# Side-chain swaps in a minibinder against the stress response protein NhaX

The binder covers a surface of NhaX, a stress response protein from Planctomycetota, that centres on the last β-strand of the target sequence. Beside this strand lie the target's N-terminal segment, parts of two helices and neighbouring loops.

Target sequence: MNHFENSKILAPYDFSKFSLEAVETAMKIAGKNENVTVLHVVDPVPLYGYSGDTGLGMAGGADWGLPEIGLAAQIDDDHVHRALKTMQAEFNNARHQGLNYDTVVNDPTHGITEYAEQNAFDLIVLPSHGRTGVTRLLIGSTAERVVRFAHCPVLVLRS

Starting binder, 65 residues: PIIEEYLGHRIEIYDDFVIAYPIHPSPDPPANLNVLIMKPKNEEELAAFAEYVRQMIREWLEEHQ

Structure prediction before any mutation:
Amino acid sequence: MNHFENSKILAPYDFSKFSLEAVETAMKIAGKNENVTVLHVVDPVPLYGYSGDTGLGMAGGADWGLPEIGLAAQIDDDHVHRALKTMQAEFNNARHQGLNYDTVVNDPTHGITEYAEQNAFDLIVLPSHGRTGVTRLLIGSTAERVVRFAHCPVLVLRS
Amino acid sequence: PIIEEYLGHRIEIYDDFVIAYPIHPSPDPPANLNVLIMKPKNEEELAAFAEYVRQMIREWLEEHQ
């Protein structure tokens, strides 16, 4: 019986093969899928920058505060919904039954570490490489920051 | 650091992390197991991490011949 069996395990997911392997490793470690949460973090910086092109003026009759803030919030909701739907479709098979899914809007490091702490996760399982490409044998920048700031143990998988 | 060879892998145990990697790595990814576990709460948990790494090596070998 492993140290983390029956533990609450967080597996951040970015739609890459590496993050899929991390999810499946988390499943093996937990011993049952109901103890694993697959988390996608939507980085608001690209969404905020996109909204900035709409200008700073207030739209008449809008329910939003500043147009750029209101538009960014709307874009974040749409992106969150699409990301969640895509994750659920990708994991829609028998061996993944019981997994928990969530999507949050945050920068990747804080999205992972704050979510894990707020929800009392016992282990974070990460790939060493994200979807942005190949790095050296050492940990990628997001994984390095998660290891640095996490409240709980972090397992980094290298391949 | 404490250094151990276990079933074709090298396990290194430092004060704040455990790392494991094959002694003779395959050139063909993903044919290798590489593991890093960090932030033990105490020496007892560090020892548990090392034993967990040994278990991962055993299970990986069963799955990959």

All structures and binding outcomes here are computed predictions, not measurements.

In the starting model, the binder's fourth strand pairs with the target strand through backbone hydrogen bonds: binder Asn34 to target Arg158, Leu36 to Val156, and Met38 to Val154. A loop then leads into the binder's helix, which lies across the target's N-terminal residues. Each step is compared with the parent, the best design so far, and its swaps are kept only if predicted binding improves.

1. The binder is changed by Phe49→Leu and Gln55→Ile, and predicted binding is impaired. Both positions are in the helix. In the parent, Phe49 rests against target Phe4 and Pro153, while Gln55 only grazes target Met1 and Asn2. The variant cannot be placed reliably on the target. Loss of the aromatic ring is a plausible cause, although the swaps are not tested separately.

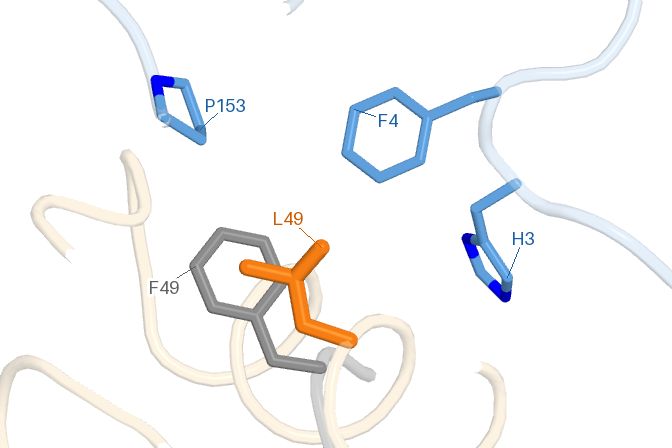
Phe49→Leu beside target His3, Phe4 and Pro153, with the old side chain in gray, the new one in orange and target residues in blue. Dashes in these pictures mark polar contacts in a single prediction; only those that persist from model to model count as bonds in the text.

2. As a result of Gln55→Glu and Glu63→Ala, predicted affinity decreases. Alanine cannot make the salt bridge from helix residue Glu63 to target Lys28, and glutamate at 55 brings a charge near the target's N-terminus. With no dependable model of the complex, it is unclear which change does the harm.

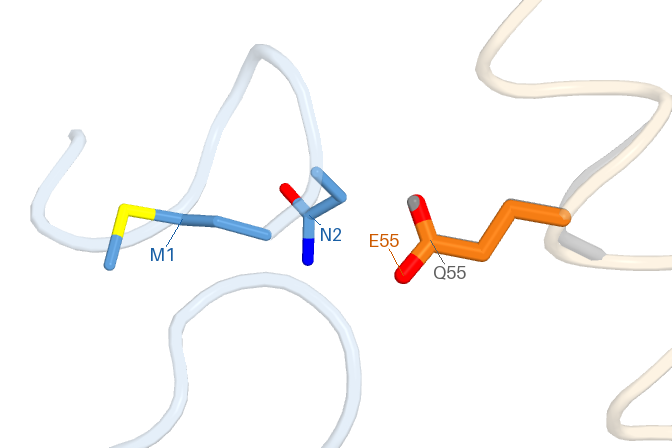
Gln55→Glu, overlaid on the parent's pose, near target Met1 and Asn2.

3. Carrying Lys39→Thr and Glu45→Asn, the binder is impaired in predicted binding relative to the parent. Loop residue Lys39 hydrogen-bonds to the backbone of target Val147, Arg148 and Ala150, and helix residue Glu45 to target His3. Both replacements are shorter and may fail to reach these partners, though the variant's position is too uncertain to tell.

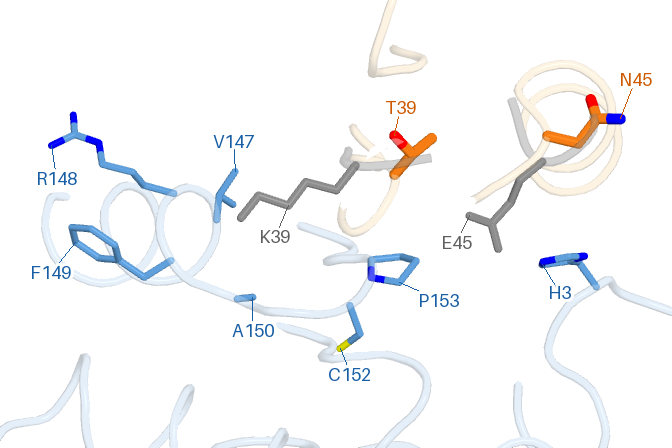
Lys39→Thr and Glu45→Asn, overlaid on the parent's pose, with target His3, Val147, Arg148 and Ala150.

4. With Ile37→Leu, the design is expected to be a weaker binder than the parent. Ile37 projects from the pairing strand onto target Leu155. Leucine has the same size but branches farther from the backbone, which may fit less well among the present neighbours. No reliable complex emerges to confirm this.

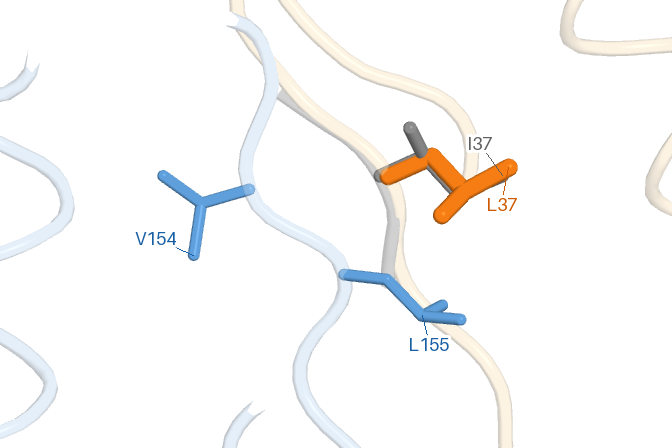
Ile37→Leu, overlaid on the parent's pose, beside target Val154 and Leu155.

5. Together, Ile37→Leu and Tyr52→Phe greatly improve predicted binding. Leu37 keeps the contact with target Leu155 and also reaches Phe4. In the helix, Tyr52 lies against target Asn2 and Ile29, and Phe52 adds His3 and Phe4. This variant differs from that of step 4 only by the hydroxyl at 52, so its removal is decisive when Leu37 is present. Presumably the ring can now settle in without burying a polar group. Both swaps enter the new parent.

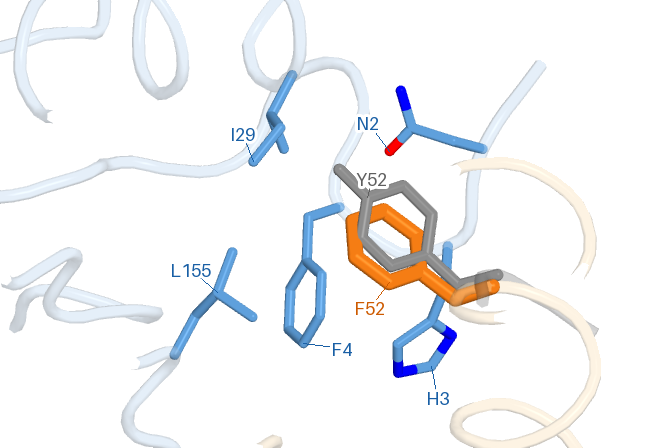
Tyr52→Phe among target Asn2, His3, Phe4, Ile29 and Leu155.

6. Against the parent, Glu12→Asp and Phe49→Asn are predicted to leave a far poorer binder. Glu12, in the second strand, forms a salt bridge with target Arg136, and Phe49 now contacts target His3, Phe4 and Pro153. The variant finds no convincing placement. A small polar amide is probably a poor substitute for the ring, although shortening the acid may contribute.

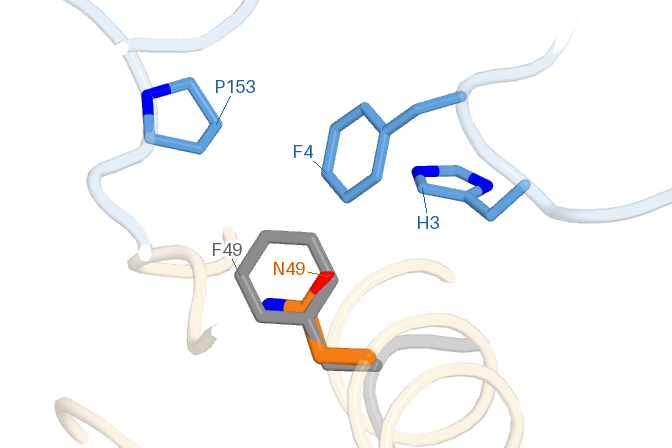
Phe49→Asn, overlaid on the parent's pose, facing target His3, Phe4 and Pro153.

7. The binder is changed by Lys39→Asp, and a large predicted impairment follows. Lys39 bonds to the backbone of target Val147, Arg148 and Ala150 at the end of a helix, where exposed carbonyl oxygens typically welcome a positive hydrogen-bond donor. Aspartate is short, negative and unable to donate, which may explain why no trustworthy complex is obtained.

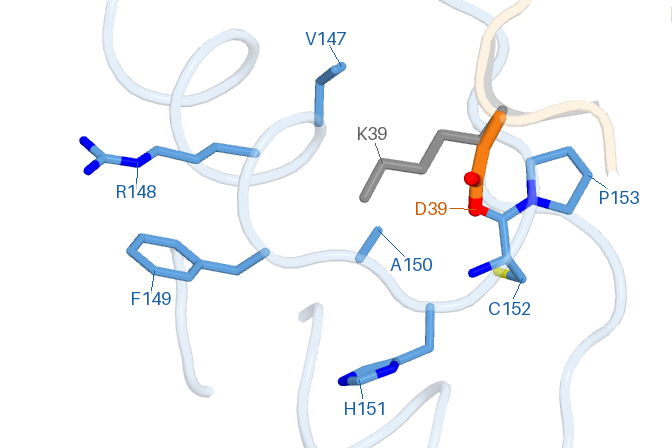
Lys39→Asp, overlaid on the parent's pose, beside the target segment from Val147 to Pro153.

8. As a result of Leu36→Glu and Glu62→Ala, predicted affinity increases greatly. Position 36 keeps its backbone bond to target Val156 and trades a contact with Ile139 for a salt bridge to Arg158. Nearby, binder Met38 gains contact with target Val156, and binder Asn34 loses target Leu137. Helix position 62 has no lasting target contact before or after. The contacts point toward position 36, but neither swap is isolated. Both pass into the new parent.

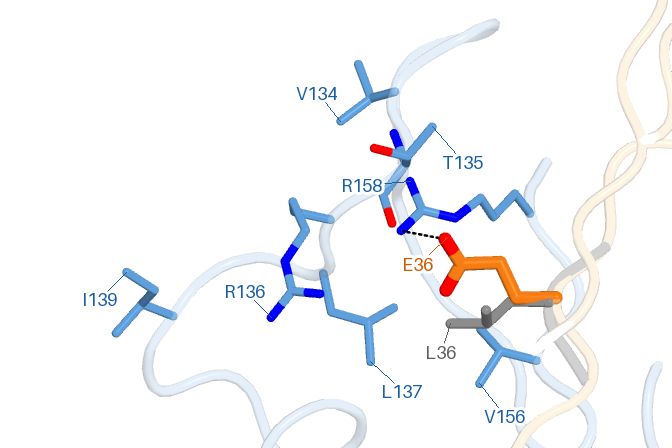
Leu36→Glu with target Arg136, Leu137, Ile139, Val156 and Arg158.

9. Carrying Val35→Ile and Phe52→Asn, the binder is severely impaired in predicted binding. Strand residue Val35 only brushes target Leu155, Val156 and Leu157, whereas Phe52 is seated among target Asn2, His3, Phe4 and Ile29. Losing that ring seems the likelier cause, but the variant has no well-defined bound position and the added bulk at 35 cannot be excluded.

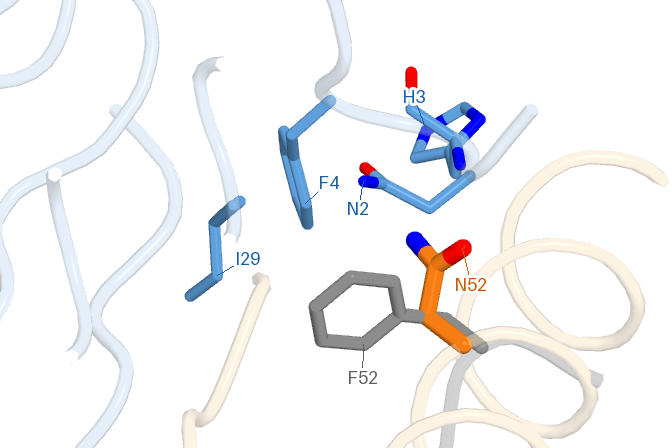
Phe52→Asn, overlaid on the parent's pose, among target Asn2, His3, Phe4 and Ile29.

10. With Phe52→Ile, the design is expected to be a much weaker binder than the parent. Isoleucine still touches target His3 and Phe4 but loses Asn2 and Ile29. The effect spreads: binder Leu37, Phe49 and Gln55 lose contact with target Phe4, His3 and Asn2, respectively. Hydrophobicity alone appears insufficient, and the broad, flat ring may help hold the target's N-terminal segment against the binder.

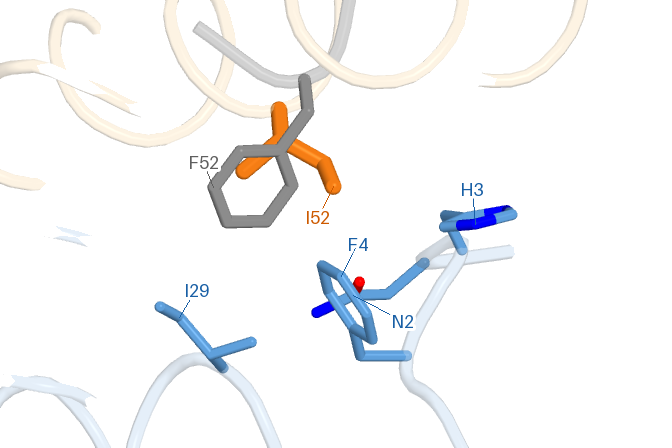
Phe52→Ile among target Asn2, His3, Phe4 and Ile29.

11. Pro25→Thr and Asn34→Val make essentially no difference to predicted binding. Loop position 25 has no persistent target contact in either form. Val34 exchanges packing against target Arg158 for Leu137, and binder Met38 gains packing against target Val154. The backbone bond from position 34 to Arg158 survives, which may explain the tolerance. The parent stays.

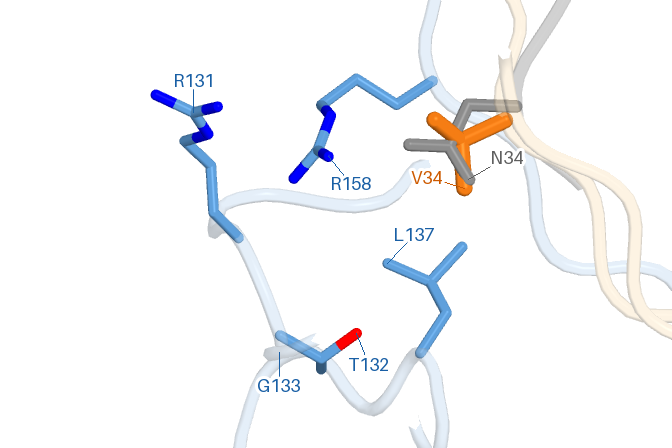
Asn34→Val near target Arg131, Gly133, Leu137 and Arg158.

12. Against the parent, Tyr21→Phe and Phe52→Asp are predicted to leave a far poorer binder. Tyr21, in the third strand, makes no regular contact with the target in this parent. Aspartate at 52 would put a charge where the ring meets target Phe4 and Ile29. That is the more probable culprit, although no credible complex is available to inspect.

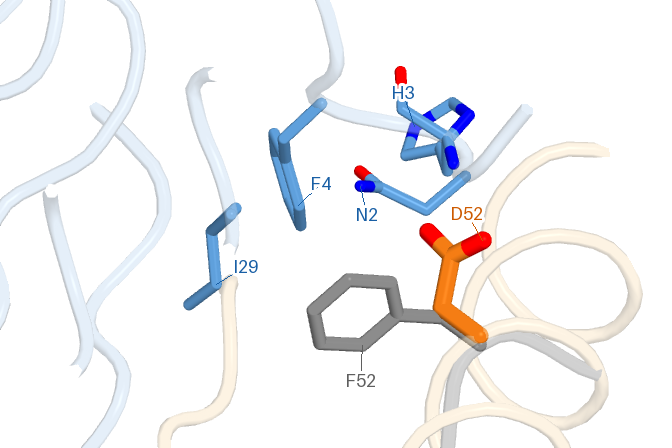
Phe52→Asp, overlaid on the parent's pose, with target Asn2, His3, Phe4 and Ile29.

13. The binder is changed by Glu36→Gln and Glu63→Thr, with no net effect on predicted binding. The salt bridges to target Arg158 and Lys28 both disappear, while Gln36 keeps the backbone bond to target Val156. Neither bridge therefore seems essential, and the gain in step 8 is hard to attribute to charge pairing alone. The parent is retained.

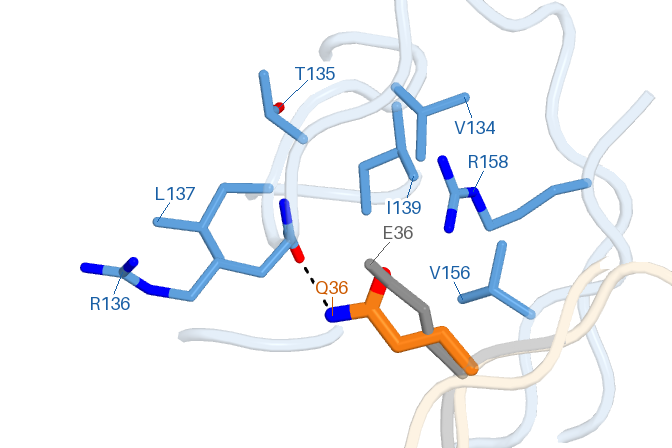
Glu36→Gln with target Arg136, Leu137, Val156 and Arg158.

14. As a result of Leu37→Phe and Phe49→Ile, predicted affinity decreases sharply. Phe37 meets the same target residues as leucine, Phe4 and Leu155, but Ile49 keeps only Phe4, giving up His3 and Pro153. Binder Phe52 also loses target His3, and binder Met56 loses target Leu155. Extra bulk at 37, reduced reach at 49, or both may unsettle this hydrophobic cluster.

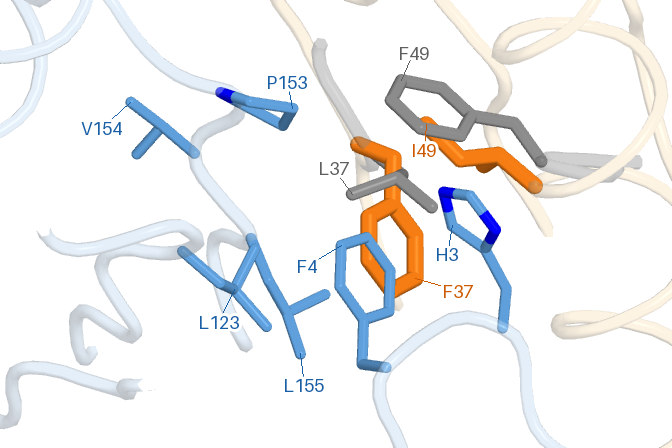
Leu37→Phe and Phe49→Ile against target His3, Phe4, Pro153 and Leu155.

15. Carrying Met38→Ala, the binder is improved in predicted binding relative to the parent. Methionine lies against target Val147 and Val156. Alanine gives up those contacts and keeps the backbone bond to target Val154, so the contacts do not explain the gain. Perhaps a small side chain lets the strands pair with less crowding. This variant becomes the parent.

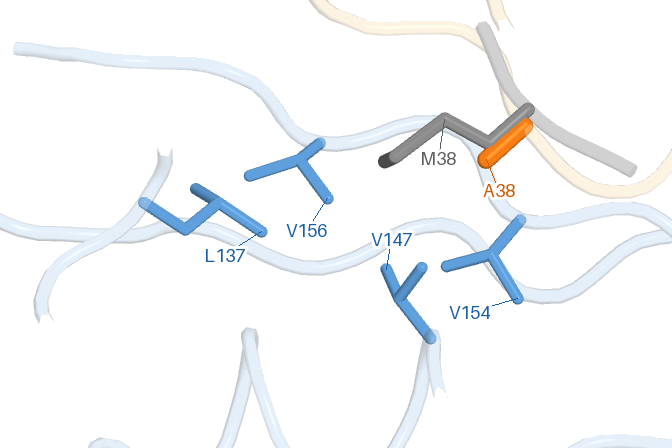
Met38→Ala near target Leu137, Val147, Val154 and Val156.

16. With Phe49→Pro, the design is expected to be a much weaker binder than the parent. The swap removes the ring that covers target His3, Phe4 and Pro153. Proline also lacks a backbone amide hydrogen and tends to distort helices. Either effect could account for the variant's lack of a settled position on the target.

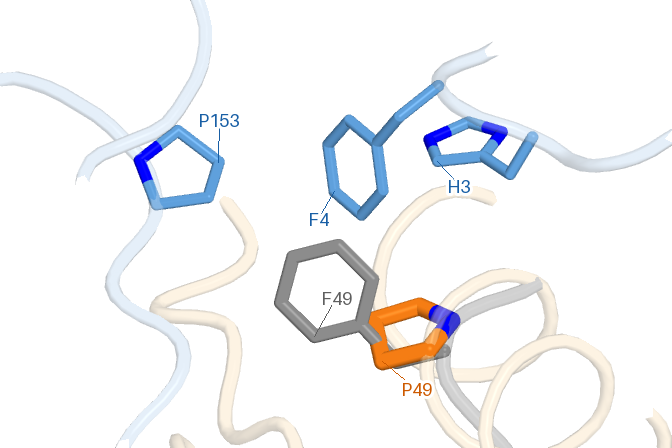
Phe49→Pro, overlaid on the parent's pose, beside target His3, Phe4 and Pro153.

17. Lys39→Phe and Phe52→Ile greatly impair predicted binding, and the complex cannot be modelled with confidence. A phenyl ring cannot replace lysine's hydrogen bonds to the backbone of target Arg148 and Ala150. However, Ile52 is damaging alone in step 10, so the share due to Phe39 is unknown.

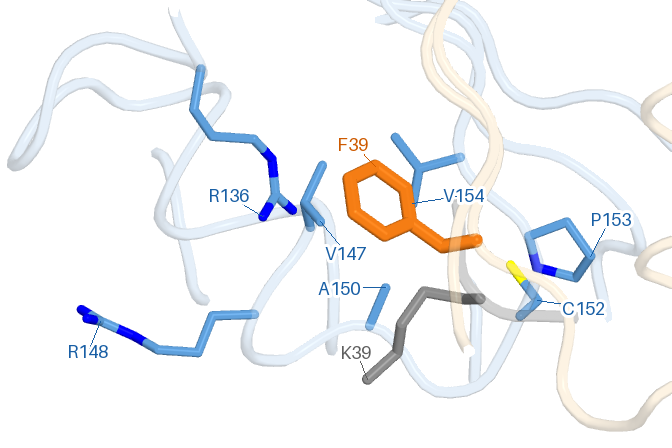
Lys39→Phe, overlaid on the parent's pose, near target Val147, Arg148, Ala150 and Pro153.

18. Against the parent, Glu12→Gly and Glu45→Gln are predicted to leave binding about unchanged. Glu12 now only skims target Val134, so glycine has little contact to lose. Gln45 no longer lies as closely against target His3 but still hydrogen-bonds to it, suggesting that this bond needs no charge. Neither swap is kept.

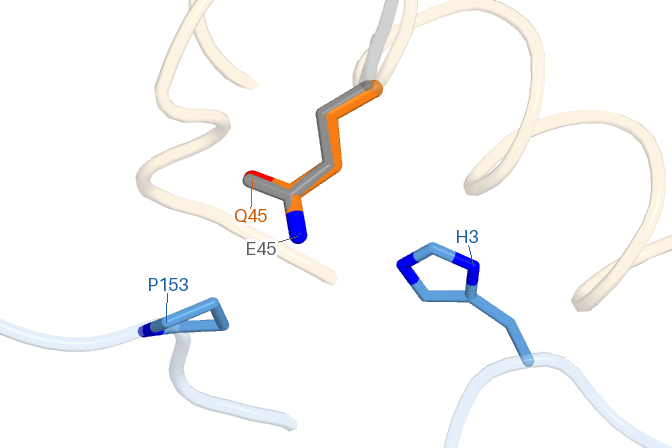
Glu45→Gln with target His3 and Pro153.

19. The binder is changed by Lys39→Val, and a large predicted impairment follows. Val39 and binder Pro40 come to rest on target Pro153, but the bonds to the backbone of target Arg148 and Ala150 are gone. Binder Glu45 and Ala48 also lose their hold on target His3. The lysine thus appears to anchor the loop and help position the helix beyond it.

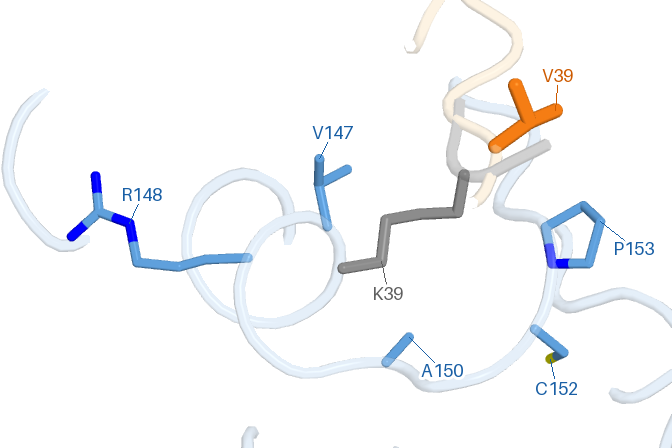
Lys39→Val beside target Val147, Arg148, Ala150, Cys152 and Pro153.

The best-ranked design is the variant from step 15, which is predicted to bind far better than the start. It carries Leu36→Glu, Ile37→Leu, Met38→Ala, Tyr52→Phe and Glu62→Ala.

Final binder: PIIEEYLGHRIEIYDDFVIAYPIHPSPDPPANLNVELAKPKNEEELAAFAEFVRQMIREWLAEHQ

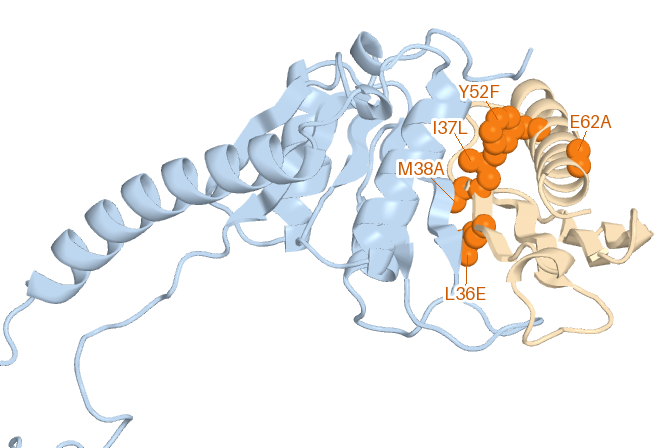
The whole final complex, with the target in pale blue, the binder in pale orange and side chains that differ from the start as orange spheres.

Against this target, the predictions favor a binder strand whose positions 34, 36 and 38 pair with the backbone of target Arg158, Val156 and Val154. These positions allow some freedom: asparagine or valine serves at 34, glutamate or glutamine serves at 36, and alanine is preferred to methionine at 38.

The side chains beside this pairing are more constrained. The predictions favor phenylalanine at binder positions 49 and 52, covering target His3, Phe4, Ile29 and Pro153. Leucine at 37 joins this cluster at target Phe4 and Leu155 when Phe52 is present. Position 39 calls for lysine, which reaches the target backbone at Arg148 and Ala150, and position 45 accepts glutamate or glutamine as a partner for target His3.

The salt bridges from binder positions 36 and 63 appear dispensable. The changes to avoid, by these predictions, are aliphatic or polar replacements for either phenylalanine, proline at 49, and acidic or hydrophobic replacements for Lys39.